Mutating a nanobody against a Hydrogenophaga integrase

Target, an integrase from Hydrogenophaga (possibly a single domain of it): MNLASRQRPHRTPSVKDVARIRSQLEHSISDCPSDAAQRLRKKIAQTRSPQELWLLRNDAYQLISQQHDQSVAADRINRLIRFFEGWLDPKQLVRIK

Starting nanobody, numbered sequentially like the target: EVQLVESGGGLVQPGGSLRLSCTASGMTFTILLAGWYRQAPGNQRELAATISIFGDIKYADSVKGRFTISRDKNTVYLQMNSLKPEDTAVYYCHLFVRLSRYGFPSYWGQGTQVTVSS

Predicted structure:
Amino acid sequence: MNLASRQRPHRTPSVKDVARIRSQLEHSISDCPSDAAQRLRKKIAQTRSPQELWLLRNDAYQLISQQHDQSVAADRINRLIRFFEGWLDPKQLVRIK
Amino acid sequence: EVQLVESGGGLVQPGGSLRLSCTASGMTFTILLAGWYRQAPGNQRELAATISIFGDIKYADSVKGRFTISRDKNTVYLQMNSLKPEDTAVYYCHLFVRLSRYGFPSYWGQGTQVTVSS
């Protein structure tokens, strides 16, 4: 048994798994009132894959940075990483500095 | 659906203080972001301060150190100290709220006049 590796085999996330990820991404922009944020909320609500949700974090970063600043944006986006672990290649889950 | 009542404006001498209040009432809602904006005659409405549900606070550079935004439940305050004639404006409360799973409207107050003059 290999305790050093916690990576799971490639598997399809359930509707509930995707919904948990989606909810966390939605939460990260919940205080952003712009029209662009409303459009992103609609897009997040319609997105069904962890990979596509992960790509949307870039748009979320921009909105949070515009509403607040880059430090707040980086912190919020980096806190999302743990919810994508196990669903994406770990090499994709890069922190924002 | 949601009603905003602003108060606390008025006439004050330079160096004085005012405390603005914005109370929201009506149907059940959650304030996600609250802010105060101001508009002097002939100018565009500009941000003075915001406070988010996460506790993040932002001030315009022109008011930093003099204004303090705060929130208690459904009331949002702006404490304005060391007031200058340049702070003369109509101040508007802005609330961005969640009403429902899919409803995220913004509400604006009617505005309250702040005049700083000797």

All structures and binding changes here were computed, not observed at the bench.

The first variant changed binder L to Q at position 33 and S to N at position 52. My read of the prediction was a large loss in affinity. In the template, the best design so far, L33 in CDR1 lay against target P33, and S52 in CDR2 hydrogen-bonded to target D31. The variant could not be placed reliably, perhaps because glutamine made a nonpolar contact polar or asparagine spoiled the hydrogen bond.

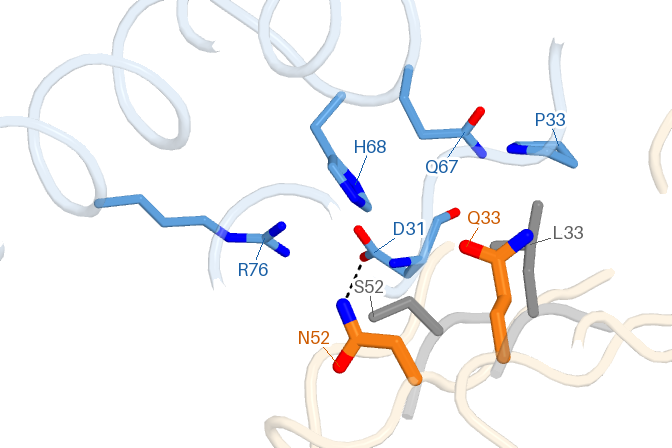
S to N at 52 and L to Q at 33 near target D31 and P33, with old side chains gray, new ones orange and target residues blue. Dashes in these pictures mark polar contacts in a single prediction; the text counts only contacts that most of the models share.

Next came L to F at position 32, I to R at position 53 and F to L at position 104: dropped, with much worse predicted binding. Binder L32 had rested on target S30, and I53 had only grazed target D31. F104 in CDR3 had leaned on target R41 while making a backbone hydrogen bond to target Q38. Arginine might have paired with D31, but no dependable complex emerged to show it.

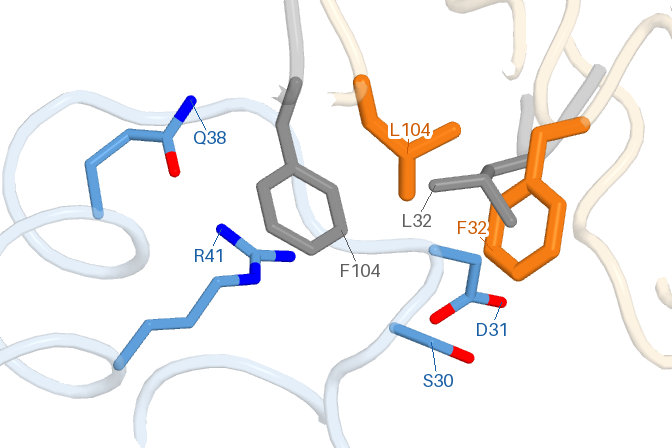
F to L at 104 and L to F at 32, overlaid on the template pose near target S30, D31, Q38 and R41.

With L to Y at position 33 and F to L at position 104, the nanobody was predicted to bind far less strongly than the template. Its position on the target was uncertain. Tyrosine may have been too bulky beside target P33. Leucine could in principle keep the backbone bond to target Q38, but it lacks a flat ring to lay against target R41.

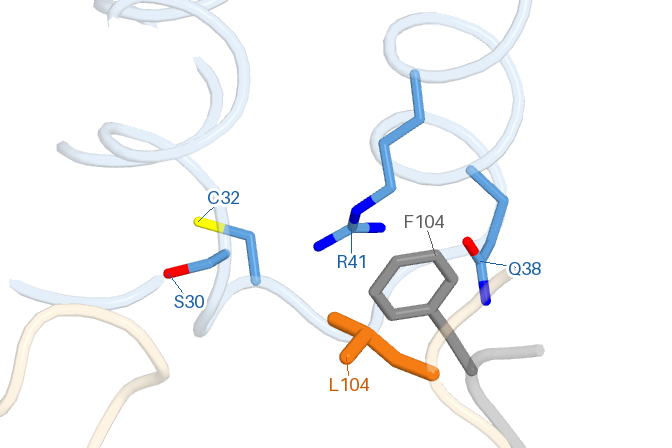
F to L at 104, overlaid on the template pose near target Q38 and R41.

For S to I at position 52 with F to D at position 96, the model pointed to a steep fall in affinity. Binder F96 in CDR3 had covered the target loop at D31, C32 and P33. The new pose was unresolved, but aspartate would bring a negative charge close to target D31, and isoleucine has no hydroxyl to replace the hydrogen bond from binder S52.

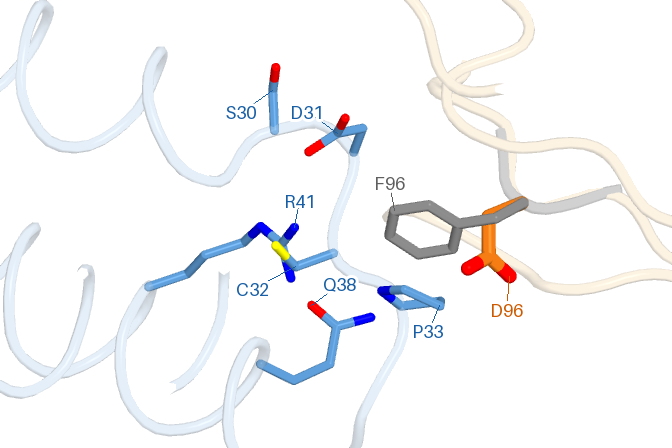
F to D at 96, overlaid on the template pose near target D31, C32 and P33.

The variant with L to F at position 32, D to E at position 56 and F to N at position 104 was discarded as a far weaker predicted binder. Binder D56 in CDR2 had touched target V72 and formed a salt bridge with target R76, while sitting near the like-charged target D31. Glutamate kept that charge, and asparagine removed the ring beside target R41. Without a trustworthy pose, I could not separate these effects from the added bulk near target S30.

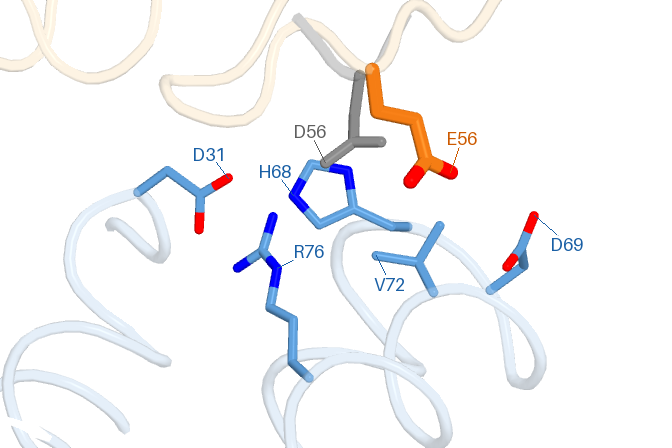
D to E at 56, overlaid on the template pose near target D31, V72 and R76.

Changing S to F at position 52 and K to S at position 58 left computed binding well below the template's. Binder K58 in CDR2 had only brushed target Q66, Q67 and H68. No clear binding arrangement was found. I suspected the large ring replacing the serine that bonded to target D31, although the pair did not isolate it.

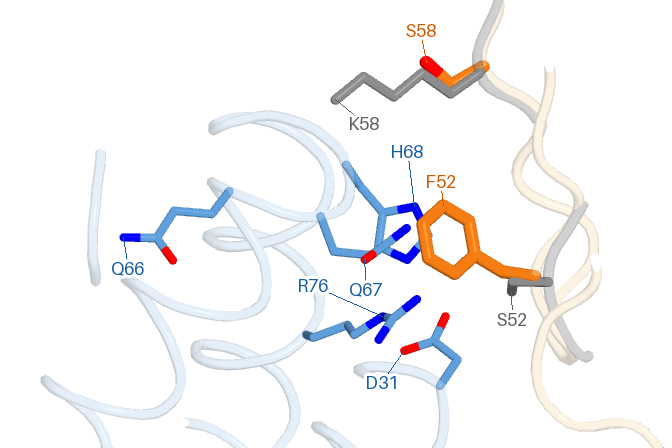
S to F at 52 and K to S at 58, overlaid on the template pose near target D31, Q67 and H68.

I read L to W at position 32 with K to R at position 58 as a probable large loss in predicted affinity. Arginine preserved the charge near target Q67, whereas tryptophan greatly enlarged the side chain facing target S30. Crowding there was plausible, but the modelled complex was too uncertain to confirm it.

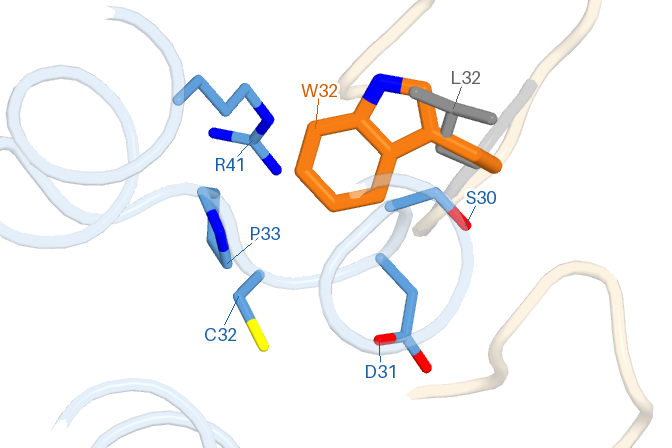
L to W at 32, overlaid on the template pose near target S30 and D31.

Then came L to I at position 32, L to M at position 33 and S to L at position 52: set aside, with binding expected to be much poorer. The first two mutations kept nonpolar side chains against target S30 and P33 but changed their shapes. The third removed the hydroxyl that bonded to target D31. The model settled on no convincing pose.

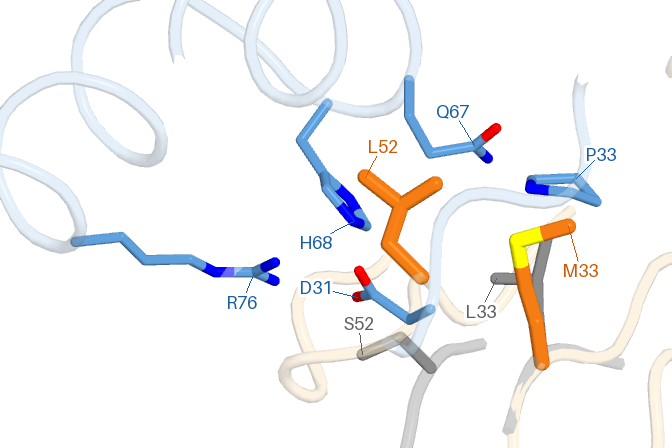
S to L at 52 and L to M at 33, overlaid on the template pose near target D31 and P33.

With D to N at position 56 and S to N at position 106, the variant was predicted to bind more strongly than the template. Binder N56 traded the salt bridge to target R76 for a hydrogen bond, stayed against target V72 and gained contact with target H68. The like-charge pairing with target D31 was gone. Binder N106 in CDR3 skimmed target P33, where serine had made no steady contact. Relief of repulsion seemed the likeliest explanation, though the mutations were not tested apart. Both entered the template.

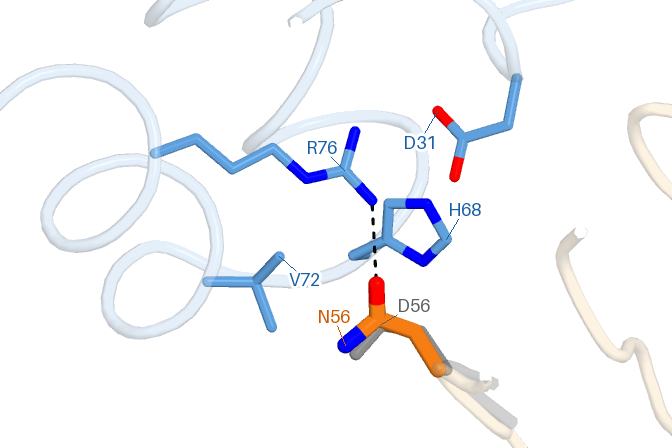
D to N at 56 among target D31, H68, V72 and R76.

For N to T at position 56, R to P at position 101 and N to E at position 106, my reading was a sharp drop in computed affinity. Binder T56 still met target H68 but lost target V72 and the hydrogen bond to target R76. Binder position 101 in CDR3 had no stable target contact before or after, and E106 still only skimmed target P33. This suggested that a neutral side chain at 56 also needed the right reach and shape.

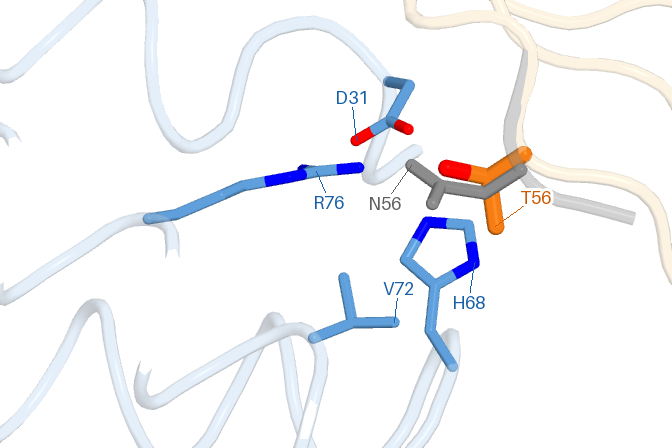
N to T at 56 near target H68, V72 and R76.

The variant with L to N at position 32, L to R at position 99 and R to P at position 101 was kept, with better predicted binding. Binder N32 remained against target S30 and added a hydrogen bond to its backbone, which leucine's side chain cannot make. Binder positions 99 and 101 in CDR3 had no lasting target contact in either design, so the contacts did not explain any part they played. The new bond was a plausible source of the gain, but was not isolated. All three mutations joined the template.

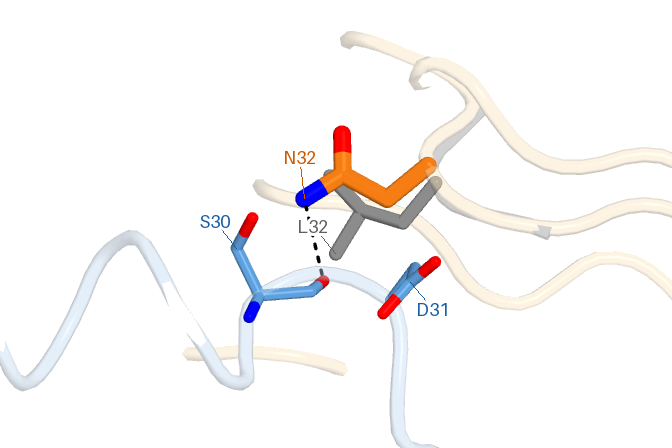
L to N at 32 beside target S30 and D31.

After S to R at position 52 and F to Q at position 54, modelled binding was far weaker than the template's. The ring of binder F54 in CDR2 had lain against target H27, D31 and R76, a broad contact that glutamine would struggle to reproduce. Arginine offered a charge complementary to D31 but may not have fitted in serine's space. No reliable pose was available to check either idea.

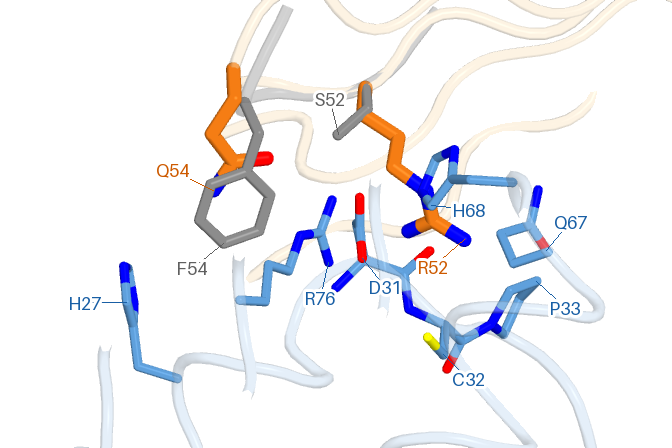
F to Q at 54 and S to R at 52, overlaid on the template pose near target H27, D31 and R76.

My read on S to T at position 52 with K to R at position 58 was a large predicted loss in affinity. Binder T52 kept both the contact and the hydrogen bond with target D31. However, binder K58 in this template hydrogen-bonded to the backbone of target Q67, which R58 only grazed. Binder N56 also lost target V72, and binder H94 in CDR3 lost target P33. Even these conservative mutations appeared to shift the wider interface, so keeping the D31 bond was not enough.

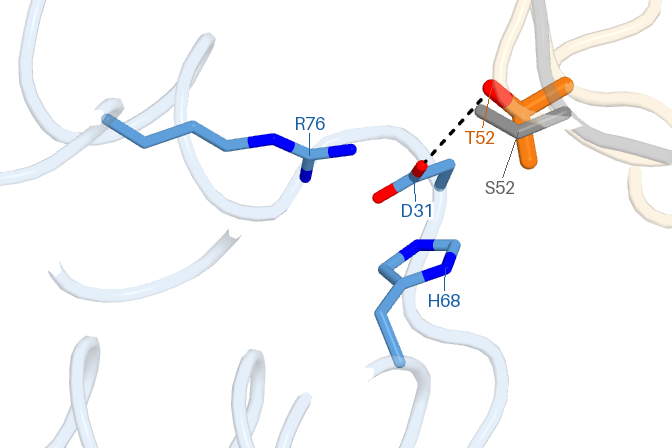
S to T at 52 near target D31, H68 and R76.

Next were L to S at position 33, N to A at position 56 and F to V at position 104: dropped, as the model expected much weaker binding. Each side chain shrank, and the nanobody's placement became uncertain. Serine offered less surface to target P33, and alanine could not hydrogen-bond to target R76. Valine probably could not span target S30 and R41, both of which binder F104 touched in this template.

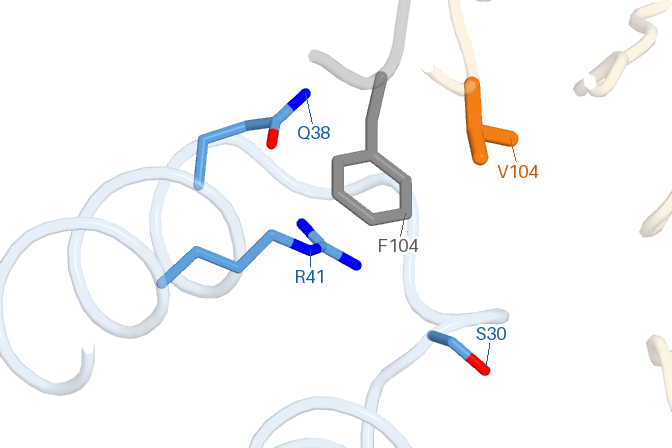
F to V at 104, overlaid on the template pose near target S30, Q38 and R41.

The variant carrying N to H at position 32 and H to F at position 94 was computed to bind much less strongly than the template. Histidine can donate a hydrogen bond, but its ring may not have met the target S30 backbone as asparagine did. Phenylalanine removed the polar ring atoms of binder H94 beside target P33. The pose was too doubtful to tell which mattered.

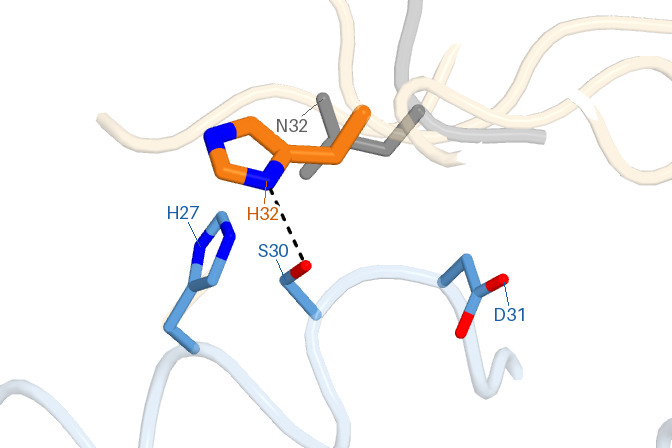
N to H at 32 near target H27, S30 and D31.

For L to A at position 33, F to Y at position 96 and F to V at position 104, the prediction was a heavy loss of affinity. Binder F96 in this template touched target R41 as well as D31, C32 and P33, and may have had little room for an added hydroxyl. Alanine and valine meanwhile offered less surface to target P33 and R41, respectively. The model produced no credible complex.

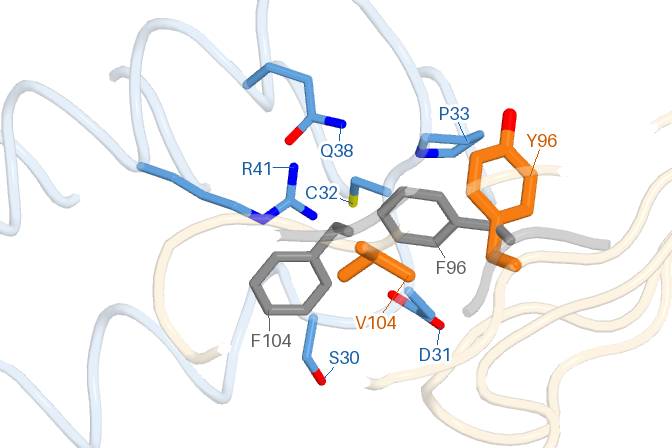
F to Y at 96 and F to V at 104, overlaid on the template pose near target D31, P33, Q38 and R41.

The combination of N to G at position 32, L to I at position 33 and N to S at position 56 was discarded, with far poorer predicted binding. Glycine removed the side chain that bonded to target S30, and isoleucine moved the branch facing target P33. Serine was probably too short to link target H68, V72 and R76. With the pose undetermined, these remained inferences.

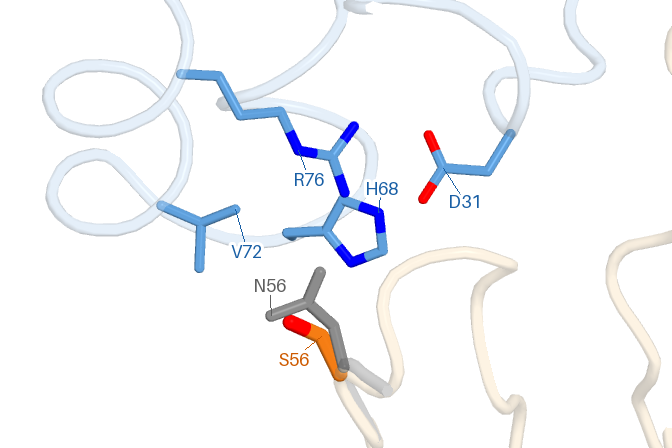
N to S at 56, overlaid on the template pose near target H68, V72 and R76.

With N to G at position 56, F to W at position 96 and F to K at position 104, expected binding fell far below the template's. Glycine gave up the side-chain bond to target R76, tryptophan may have crowded the target loop from D31 to P33, and lysine would put a positive charge beside target R41. Again, the variant had no well-defined placement.

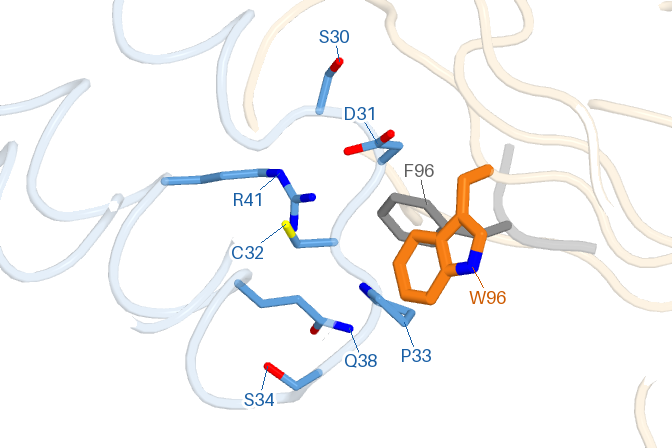
F to W at 96 near target D31, C32, P33 and R41.

The best design overall was the last template: EVQLVESGGGLVQPGGSLRLSCTASGMTFTINLAGWYRQAPGNQRELAATISIFGNIKYADSVKGRFTISRDKNTVYLQMNSLKPEDTAVYYCHLFVRRSPYGFPNYWGQGTQVTVSS

It carried L to N at position 32, D to N at 56, L to R at 99, R to P at 101 and S to N at 106. Its interface was modelled with confidence, and its predicted binding was far better than that of the starting nanobody.

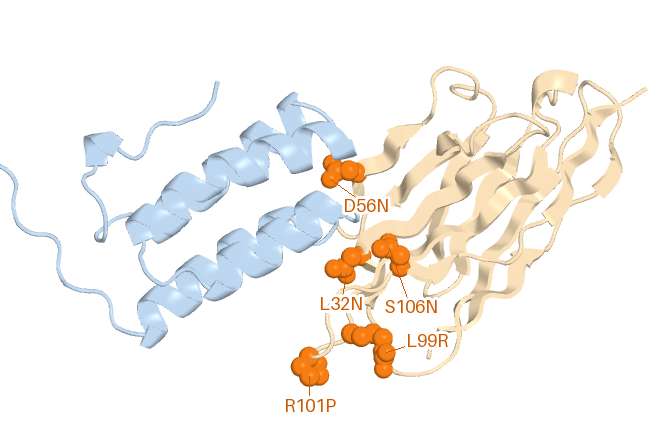
The final complex, with the target pale blue, the binder pale orange and side chains that differ from the start as orange spheres.

The predictions favored a binder fitted closely around the target loop from S30 to P33. That meant asparagine at binder 32 to hydrogen-bond to the S30 backbone, a small serine at 52 to bond to D31, and leucine at 33 and histidine at 94 against P33. Phenylalanines supplied broad, nonpolar faces: binder 54 against target H27, D31 and R76, binder 96 across the loop and R41, and binder 104 against S30 and R41, with its backbone bonded to Q38. On the target's helices, the model favored a neutral asparagine at binder 56, reaching H68, V72 and R76, and lysine at 58, bonded to the Q67 backbone.

The predictions argued against negative charge near target D31, bulky rings at binder 32, anything larger than serine at 52, shorter side chains at 56, and replacing L33 or the three phenylalanines. Every variant combined mutations, so these preferences were inferred from groups of changes and were not established for any position alone.